# Mutating a minibinder against a CBO0543 family protein

The target is a CBO0543 family protein from Bacillaceae.

Target sequence: MPKRISWIEMYTTSLFVMFLGSVADIYLDVKYDLYGFFTKGVDFEYLLIFIYPATNSVFLNFYPQSKSLAKKALYITVWVILTTLFEYISAQTEVFYYNEWKILYSFFCYPFLYIAMVLNLKMIHRLQIIDKQK

Starting minibinder: PSEEDKAFIAALRAMVEFLKKKHKKSEEKGEPDDAIAIALAIVLNLLAVALILAIDDDDDDDDVEELKEALEEALDLWYDVAQSFYRNYYNN

Backbone model:
Amino acid sequence: MPKRISWIEMYTTSLFVMFLGSVADIYLDVKYDLYGFFTKGVDFEYLLIFIYPATNSVFLNFYPQSKSLAKKALYITVWVILTTLFEYISAQTEVFYYNEWKILYSFFCYPFLYIAMVLNLKMIHRLQIIDKQK
Amino acid sequence: PSEEDKAFIAALRAMVEFLKKKHKKSEEKGEPDDAIAIALAIVLNLLAVALILAIDDDDDDDDVEELKEALEEALDLWYDVAQSFYRNYYNN
């Protein structure tokens, strides 16, 4: 896979995604019981440690930072659709279940999560530039 | 470029108008159409993402205003579509 972001960018953004995923899961799963996993300990840790960083790395590595608004919006929307489809499939496999949560809620949440990932990368870039100028 | 972005925004506005027309026909038949709701959800996602990115990138004020207008129109349509599904469920 061609690598377009630095190792430190990949590391820092992966930690950000792990943090957001953990906070979201604590509130939506544990506190409000809107969804859950049948084998919470094992499935949750694999999701957090492997899936979130891998998804973050692929998404940000190919994000078209230098392209038009149209290309950026389309890229994010395609990832939102793919992520929603992955969630739908997961819900069919008895690994993951909904209580009162609906897949439509996820569809409208995902664009904001991906935008947060993009904005965090842009902030890291800005910080690197500032440090270089000192 | 600016030309690509203006064409993108125009296409989204045209899609909102197309879905509005399709929704009007669906209401005349009294049959809510899932395809309209799905397509409109995708258009809403594109408009919301594009608006946030345009504001963040400090893009052309005209593009930002046009995206706001398109998003408002799409949200108004979403409300109408949702009401149509609610009426059909409640009456059936």

All structures and outcomes here come from computed predictions, and no affinity has been measured.

## N45K and D57E

The calculation strongly disfavors the binder mutations N45K and D57E, and finds no reliable bound arrangement. N45, in helix 2, originally hydrogen bonds to the target's T77 and rests against F107 and P111, while D57 forms salt bridges with the target's K72 and K122. Glutamate preserves the charge, so the likelier problem is a long, charged lysine in mostly nonpolar surroundings. The starting design stays.

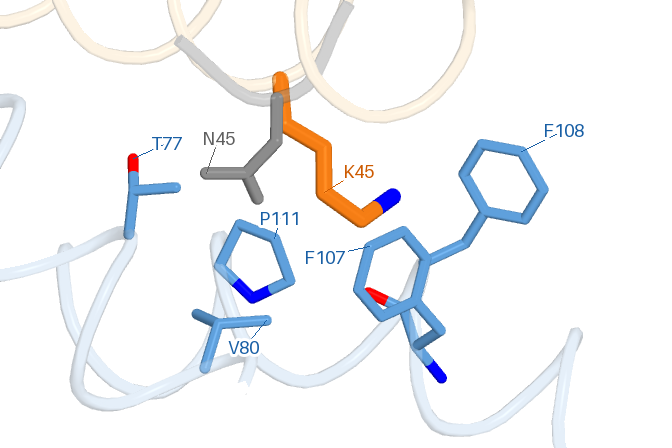
N45K near the target's T77, F107 and P111, with the old side chain gray, the new one orange and target residues blue. Dashes in these pictures mark polar contacts in a single prediction; the text goes by what most predictions agree on, which may be fewer bonds.

## L53Q and D56K

With L53Q and D56K, the design is expected to be a much weaker binder, and its placement becomes uncertain. In the starting helix 2, L53 lies against the target's L69 and K72, and D56 touches its L119 and pairs with K122. Glutamine makes a hydrophobic contact polar, and lysine sets like charges together. Either could explain the loss, and neither is kept.

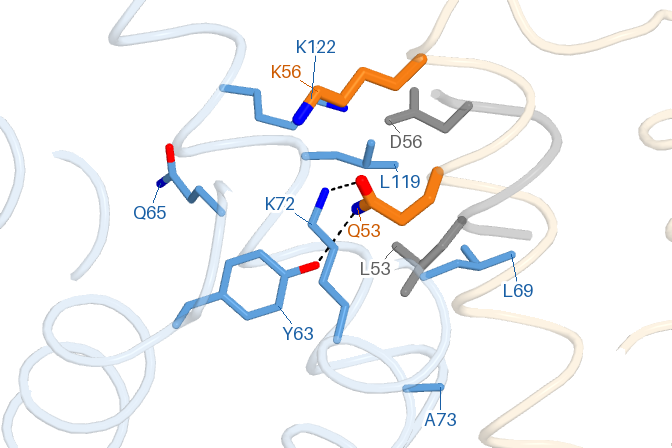
L53Q and D56K with the target's L69, K72, L119 and K122.

## V49Y

V49Y alone is predicted to diminish binding sharply. The binder's V49 nestles among A73, I76 and I115 of the target, whereas the tyrosine variant cannot be docked with confidence. An aromatic ring is probably too large for this space, so valine remains.

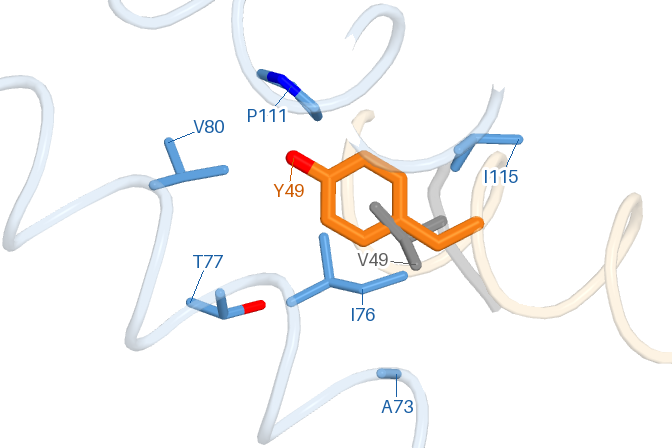
V49Y among the target's A73, I76 and I115.

## L46M and L53W

The pair L46M and L53W is predicted to be very harmful and is dropped. The binder's L46 normally covers the target's A73, L74 and T77, and L53 meets its L69 and K72. No dependable complex emerges for the variant. Both new residues are hydrophobic, which suggests a problem of shape, perhaps the bulk of tryptophan.

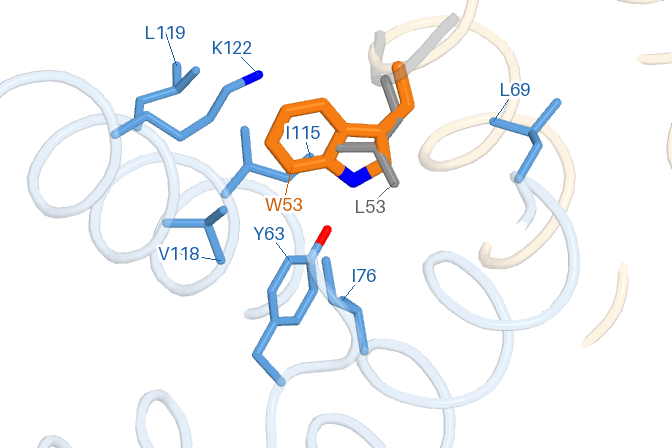
L53W with the target's L69, I76, I115 and L119.

## H23N and D57E

Together, H23N and D57E are predicted to boost binding, and this variant becomes the best design so far. Position 23, in helix 1, makes no lasting target contact with either residue. E57 keeps the salt bridges to the target's K72 and K122 and also lies against K72, plausibly thanks to its extra methylene group. Its success here further implicates N45K in the first variant.

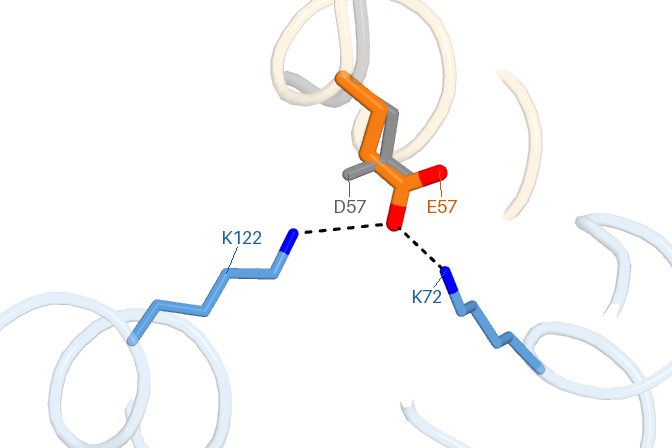
D57E beside the target's K72 and K122.

## E4L and L53Y

Combining E4L with L53Y is expected to give a far weaker binder, with no trustworthy binding geometry. E4, in helix 1, hydrogen bonds to the target's S68 and forms a salt bridge with its K71, and leucine can do neither. Tyrosine may also crowd the target's L69 and K72, where L53 fits. The two effects cannot be separated, and both mutations are discarded.

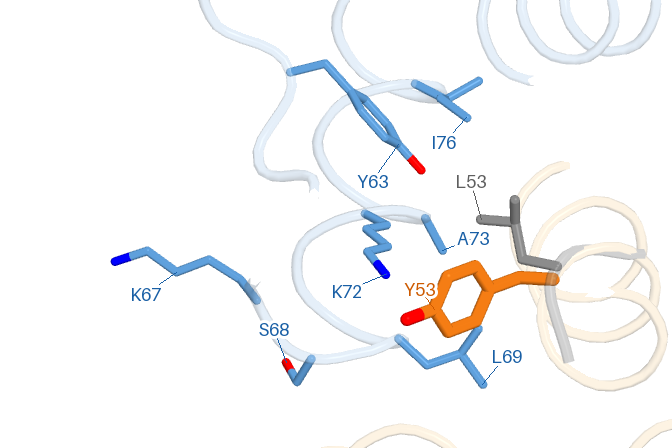
L53Y, laid onto the earlier design's pose, near the target's L69 and K72.

## N45M

On its own, N45M is disfavored by the calculation, which can no longer place the binder reliably. Methionine might seem suited to the target's F107 and P111, but it is longer than asparagine and cannot reproduce its hydrogen bond to T77. This site appears to need more than hydrophobicity, and N45 stays.

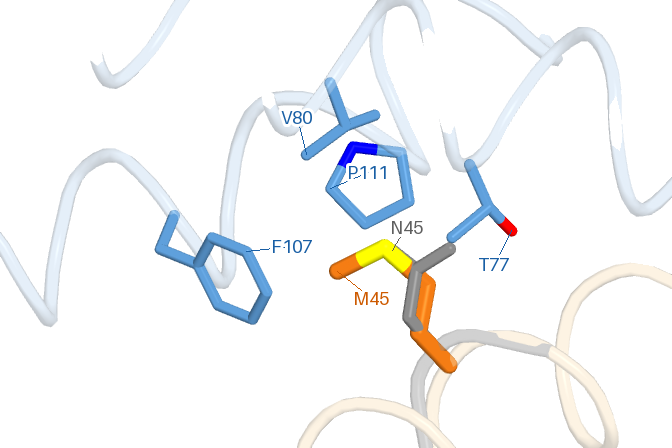
N45M near the target's T77, F107 and P111.

## I36V

I36V is predicted to be harmless, though no improvement. Neither residue at this helix 2 position touches the target consistently, so losing a methyl group presumably matters little. The best design so far keeps I36.

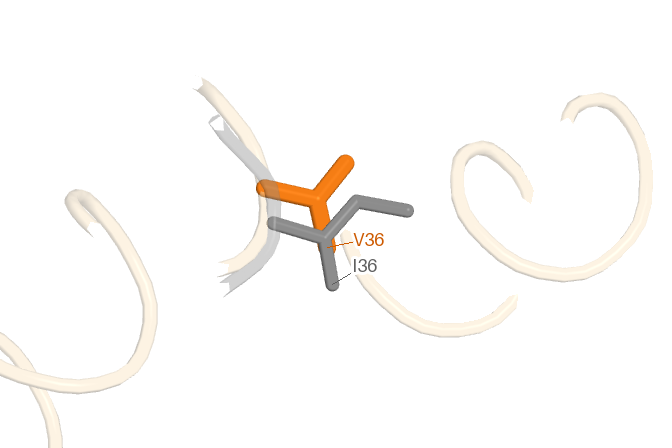
I36V, with no target residue close enough to be drawn.

## F8Y and L67W

The calculation heavily disfavors F8Y with L67W, and the bound arrangement is left unresolved. The binder's F8, in helix 1, sits against the target's A70, A73 and L74, while its L67, in helix 3, only grazes the target's L69. A hydroxyl may suit that nonpolar patch poorly, or tryptophan may disturb the binder's own packing. Neither is carried forward.

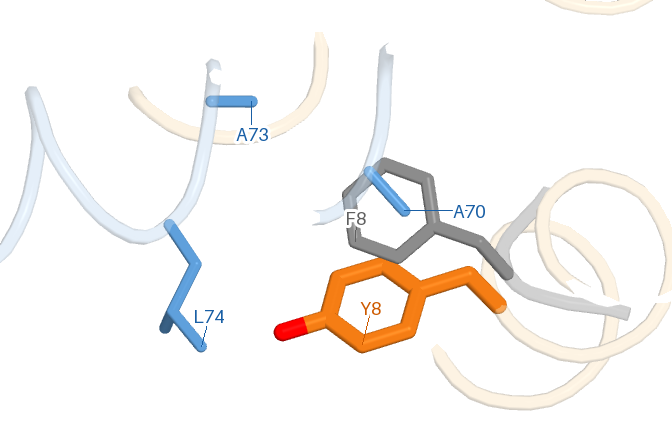
F8Y facing the target's A70, A73 and L74.

## D5N and F8Y

D5N and F8Y together are predicted to diminish binding, and are set aside. The binder's D5 hydrogen bonds to the backbone of the target's L69 and A70, but N5 merely brushes that region. Of the phenylalanine's partners, Y8 retains only A70, and the binder's L46 loses the target's A73 as well. Helix 1 seems to seat less closely, though either mutation could be responsible.

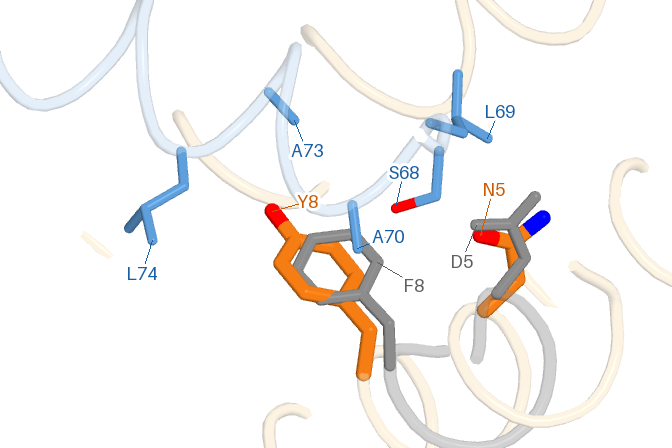
F8Y and D5N with the target's S68, L69, A70, A73 and L74.

## V49I and E57D

The variant carrying V49I and E57D is expected to be a weaker binder and is not adopted. I49 keeps the target's A73, I76 and I115 and reaches P111, but the binder's N45 no longer nestles against the target's T77. D57 holds its salt bridges while losing the close fit against the target's K72. Isoleucine may displace its neighbor, or the shorter acid may account for the decline.

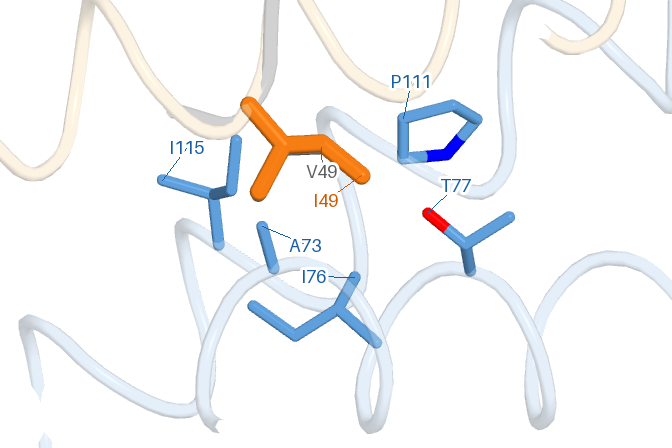
V49I among the target's A73, I76, T77, P111 and I115.

## V49T, D63I and K68E

As a group, V49T, D63I and K68E are predicted to be helpful, and all three enter the best design so far. Threonine is close to valine in size and shape, and meets the same target residues, A73, I76 and I115. In the binder's helix 3, I63 gains a glancing contact with the target's L69, while position 68 stays off the interface. The binder's I42 also picks up the target's I81. No single mutation can take the credit.

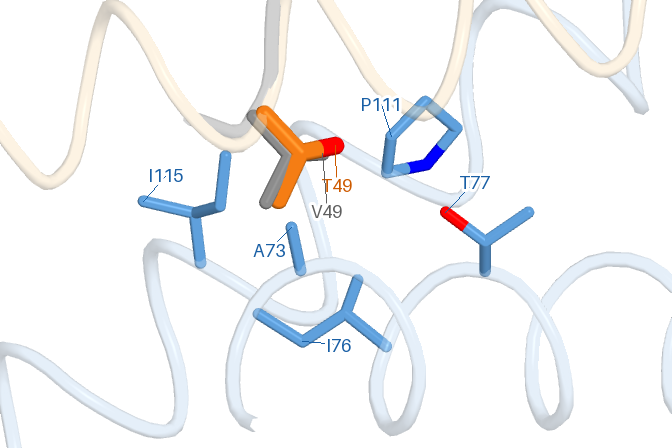
V49T among the target's A73, I76 and I115.

## N45F and A54L

A large drop in binding is predicted for N45F with A54L, and no credible complex is found. Phenylalanine removes N45's hydrogen bond to the target's T77, as lysine and methionine do. Leucine adds bulk where the binder's small A54 sits against the target's L69. Both could push helix 2 away, and neither is retained.

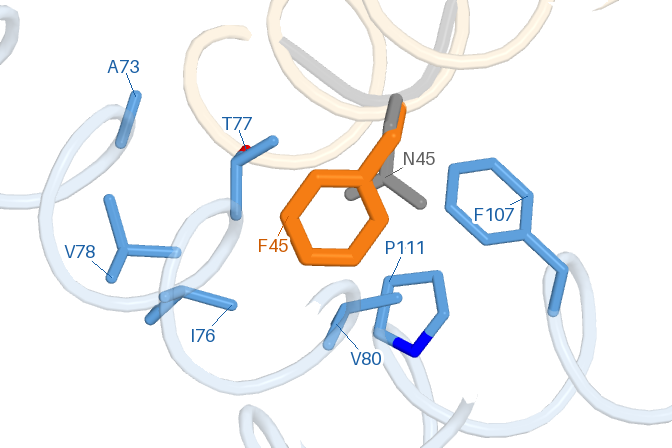
N45F, laid onto the earlier design's pose, near the target's T77, F107 and P111.

## D5N and E57D

The calculation disfavors D5N with E57D, so the best design so far stands. N5 keeps a hydrogen bond to the backbone of the target's A70 but loses D5's hold on L69. A neutral amide is probably a poorer partner for backbone NH groups than a carboxylate. E57 by now pairs only with the target's K72, and D57 regains K122, yet the added salt bridge does not rescue the variant.

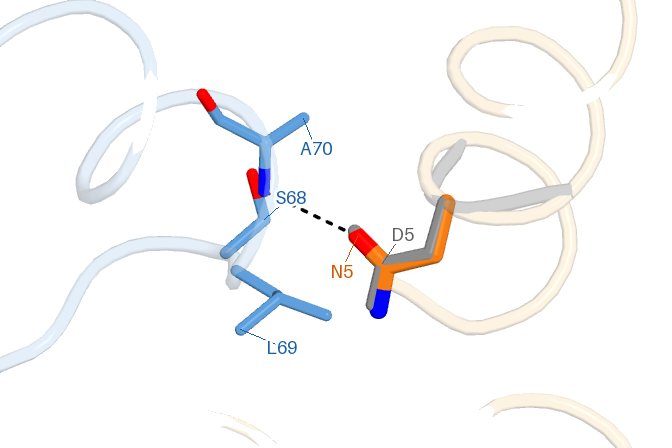
D5N beside the target's S68, L69 and A70.

## F18K and D59E

With F18K and D59E, the design is expected to be a stronger binder, and both are carried forward. Position 18, in helix 1, has no persistent target contact before or after. In the binder's loop, D59 skims the target's L69 and E59 loses even that. The contacts do not explain the gain.

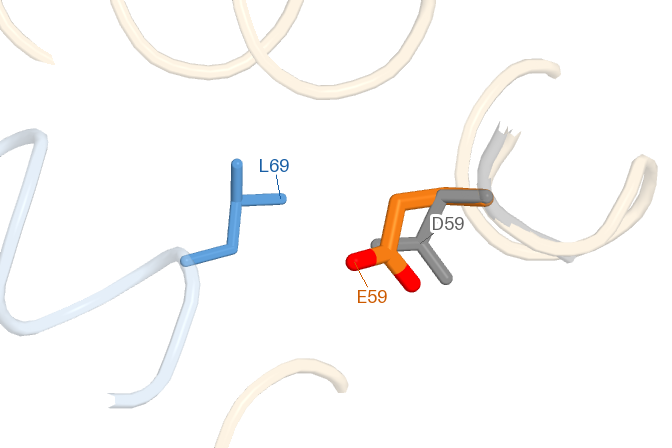
D59E near the target's L69.

## A82Q

A82Q is favored by the calculation and joins the best design so far. Neither alanine nor glutamine at this helix 3 position engages the target steadily. The benefit belongs to this mutation alone, but its cause is unclear and may lie within the binder itself.

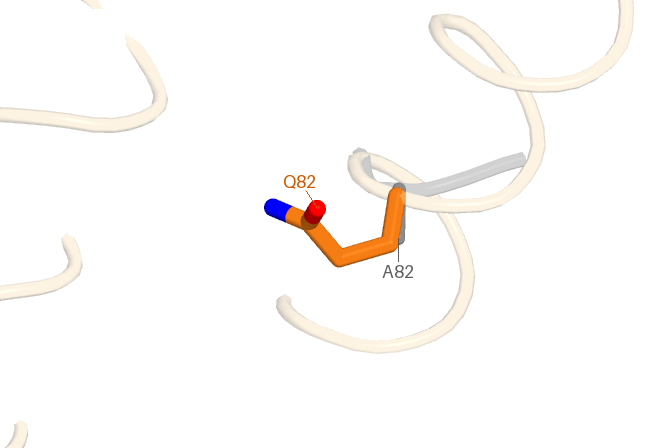
A82Q, with no target residue close enough to be drawn.

## N23H

Restoring histidine with N23H leaves predicted binding essentially unchanged, so N23 stays. Neither residue makes a regular contact with the target. This suggests that D57E supplied the earlier gain from H23N and D57E, although the rest of the design has since changed.

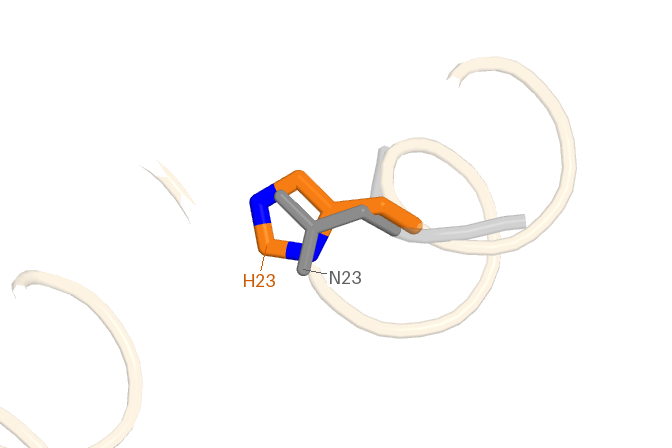
N23H, with no target residue close enough to be drawn.

## The final design

The best design overall carries F18K, H23N, V49T, D57E, D59E, D63I, K68E and A82Q. It is expected to be a much stronger binder than the starting design, and its interface is modelled with confidence.

Final sequence: PSEEDKAFIAALRAMVEKLKKKNKKSEEKGEPDDAIAIALAIVLNLLATALILAIDEDEDDDIVEELEEALEEALDLWYDVQQSFYRNYYNN

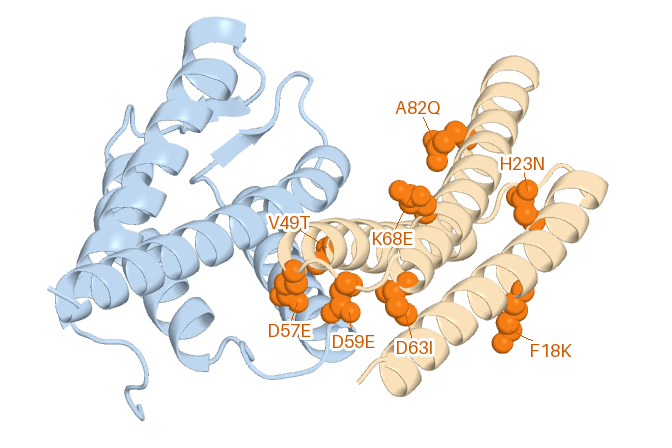
The whole final complex, with the target pale blue, the binder pale orange and side chains that differ from the start as orange spheres.

## What this target wants from a binder

The predictions favor a closely fitted, mostly nonpolar helix 2 with a few well-placed polar groups. The binder's N45 supplies a compact hydrogen-bonding partner for the target's T77, and every variant replacing it fares worse. Position 49 suits a small branched side chain, threonine or valine, against the target's A73, I76 and I115. Leucines at 46 and 53 and alanines at 50 and 54 cover the target's surface from L69 to T77. The binder's A41, L44, I52 and W78 meet the target's hydrophobic stretch from L104 to I115, though these positions are never varied.

Around this core, the calculations favor acidic binder residues: E4 for the target's S68 and K71, D5 for the backbone of its L69 and A70, D56 for its K122, and glutamate at 57 for its K72. The binder's F8 gives the target's A70, A73 and L74 a nonpolar ring. Much of this evidence comes from paired mutations, so the individual preferences are inferences.

The predictions argue against aromatic bulk at binder positions 45, 49 and 53, a hydroxyl on the ring at 8, and removing or reversing the interface's negative charges. They also leave room for gains away from the contact surface, as A82Q shows.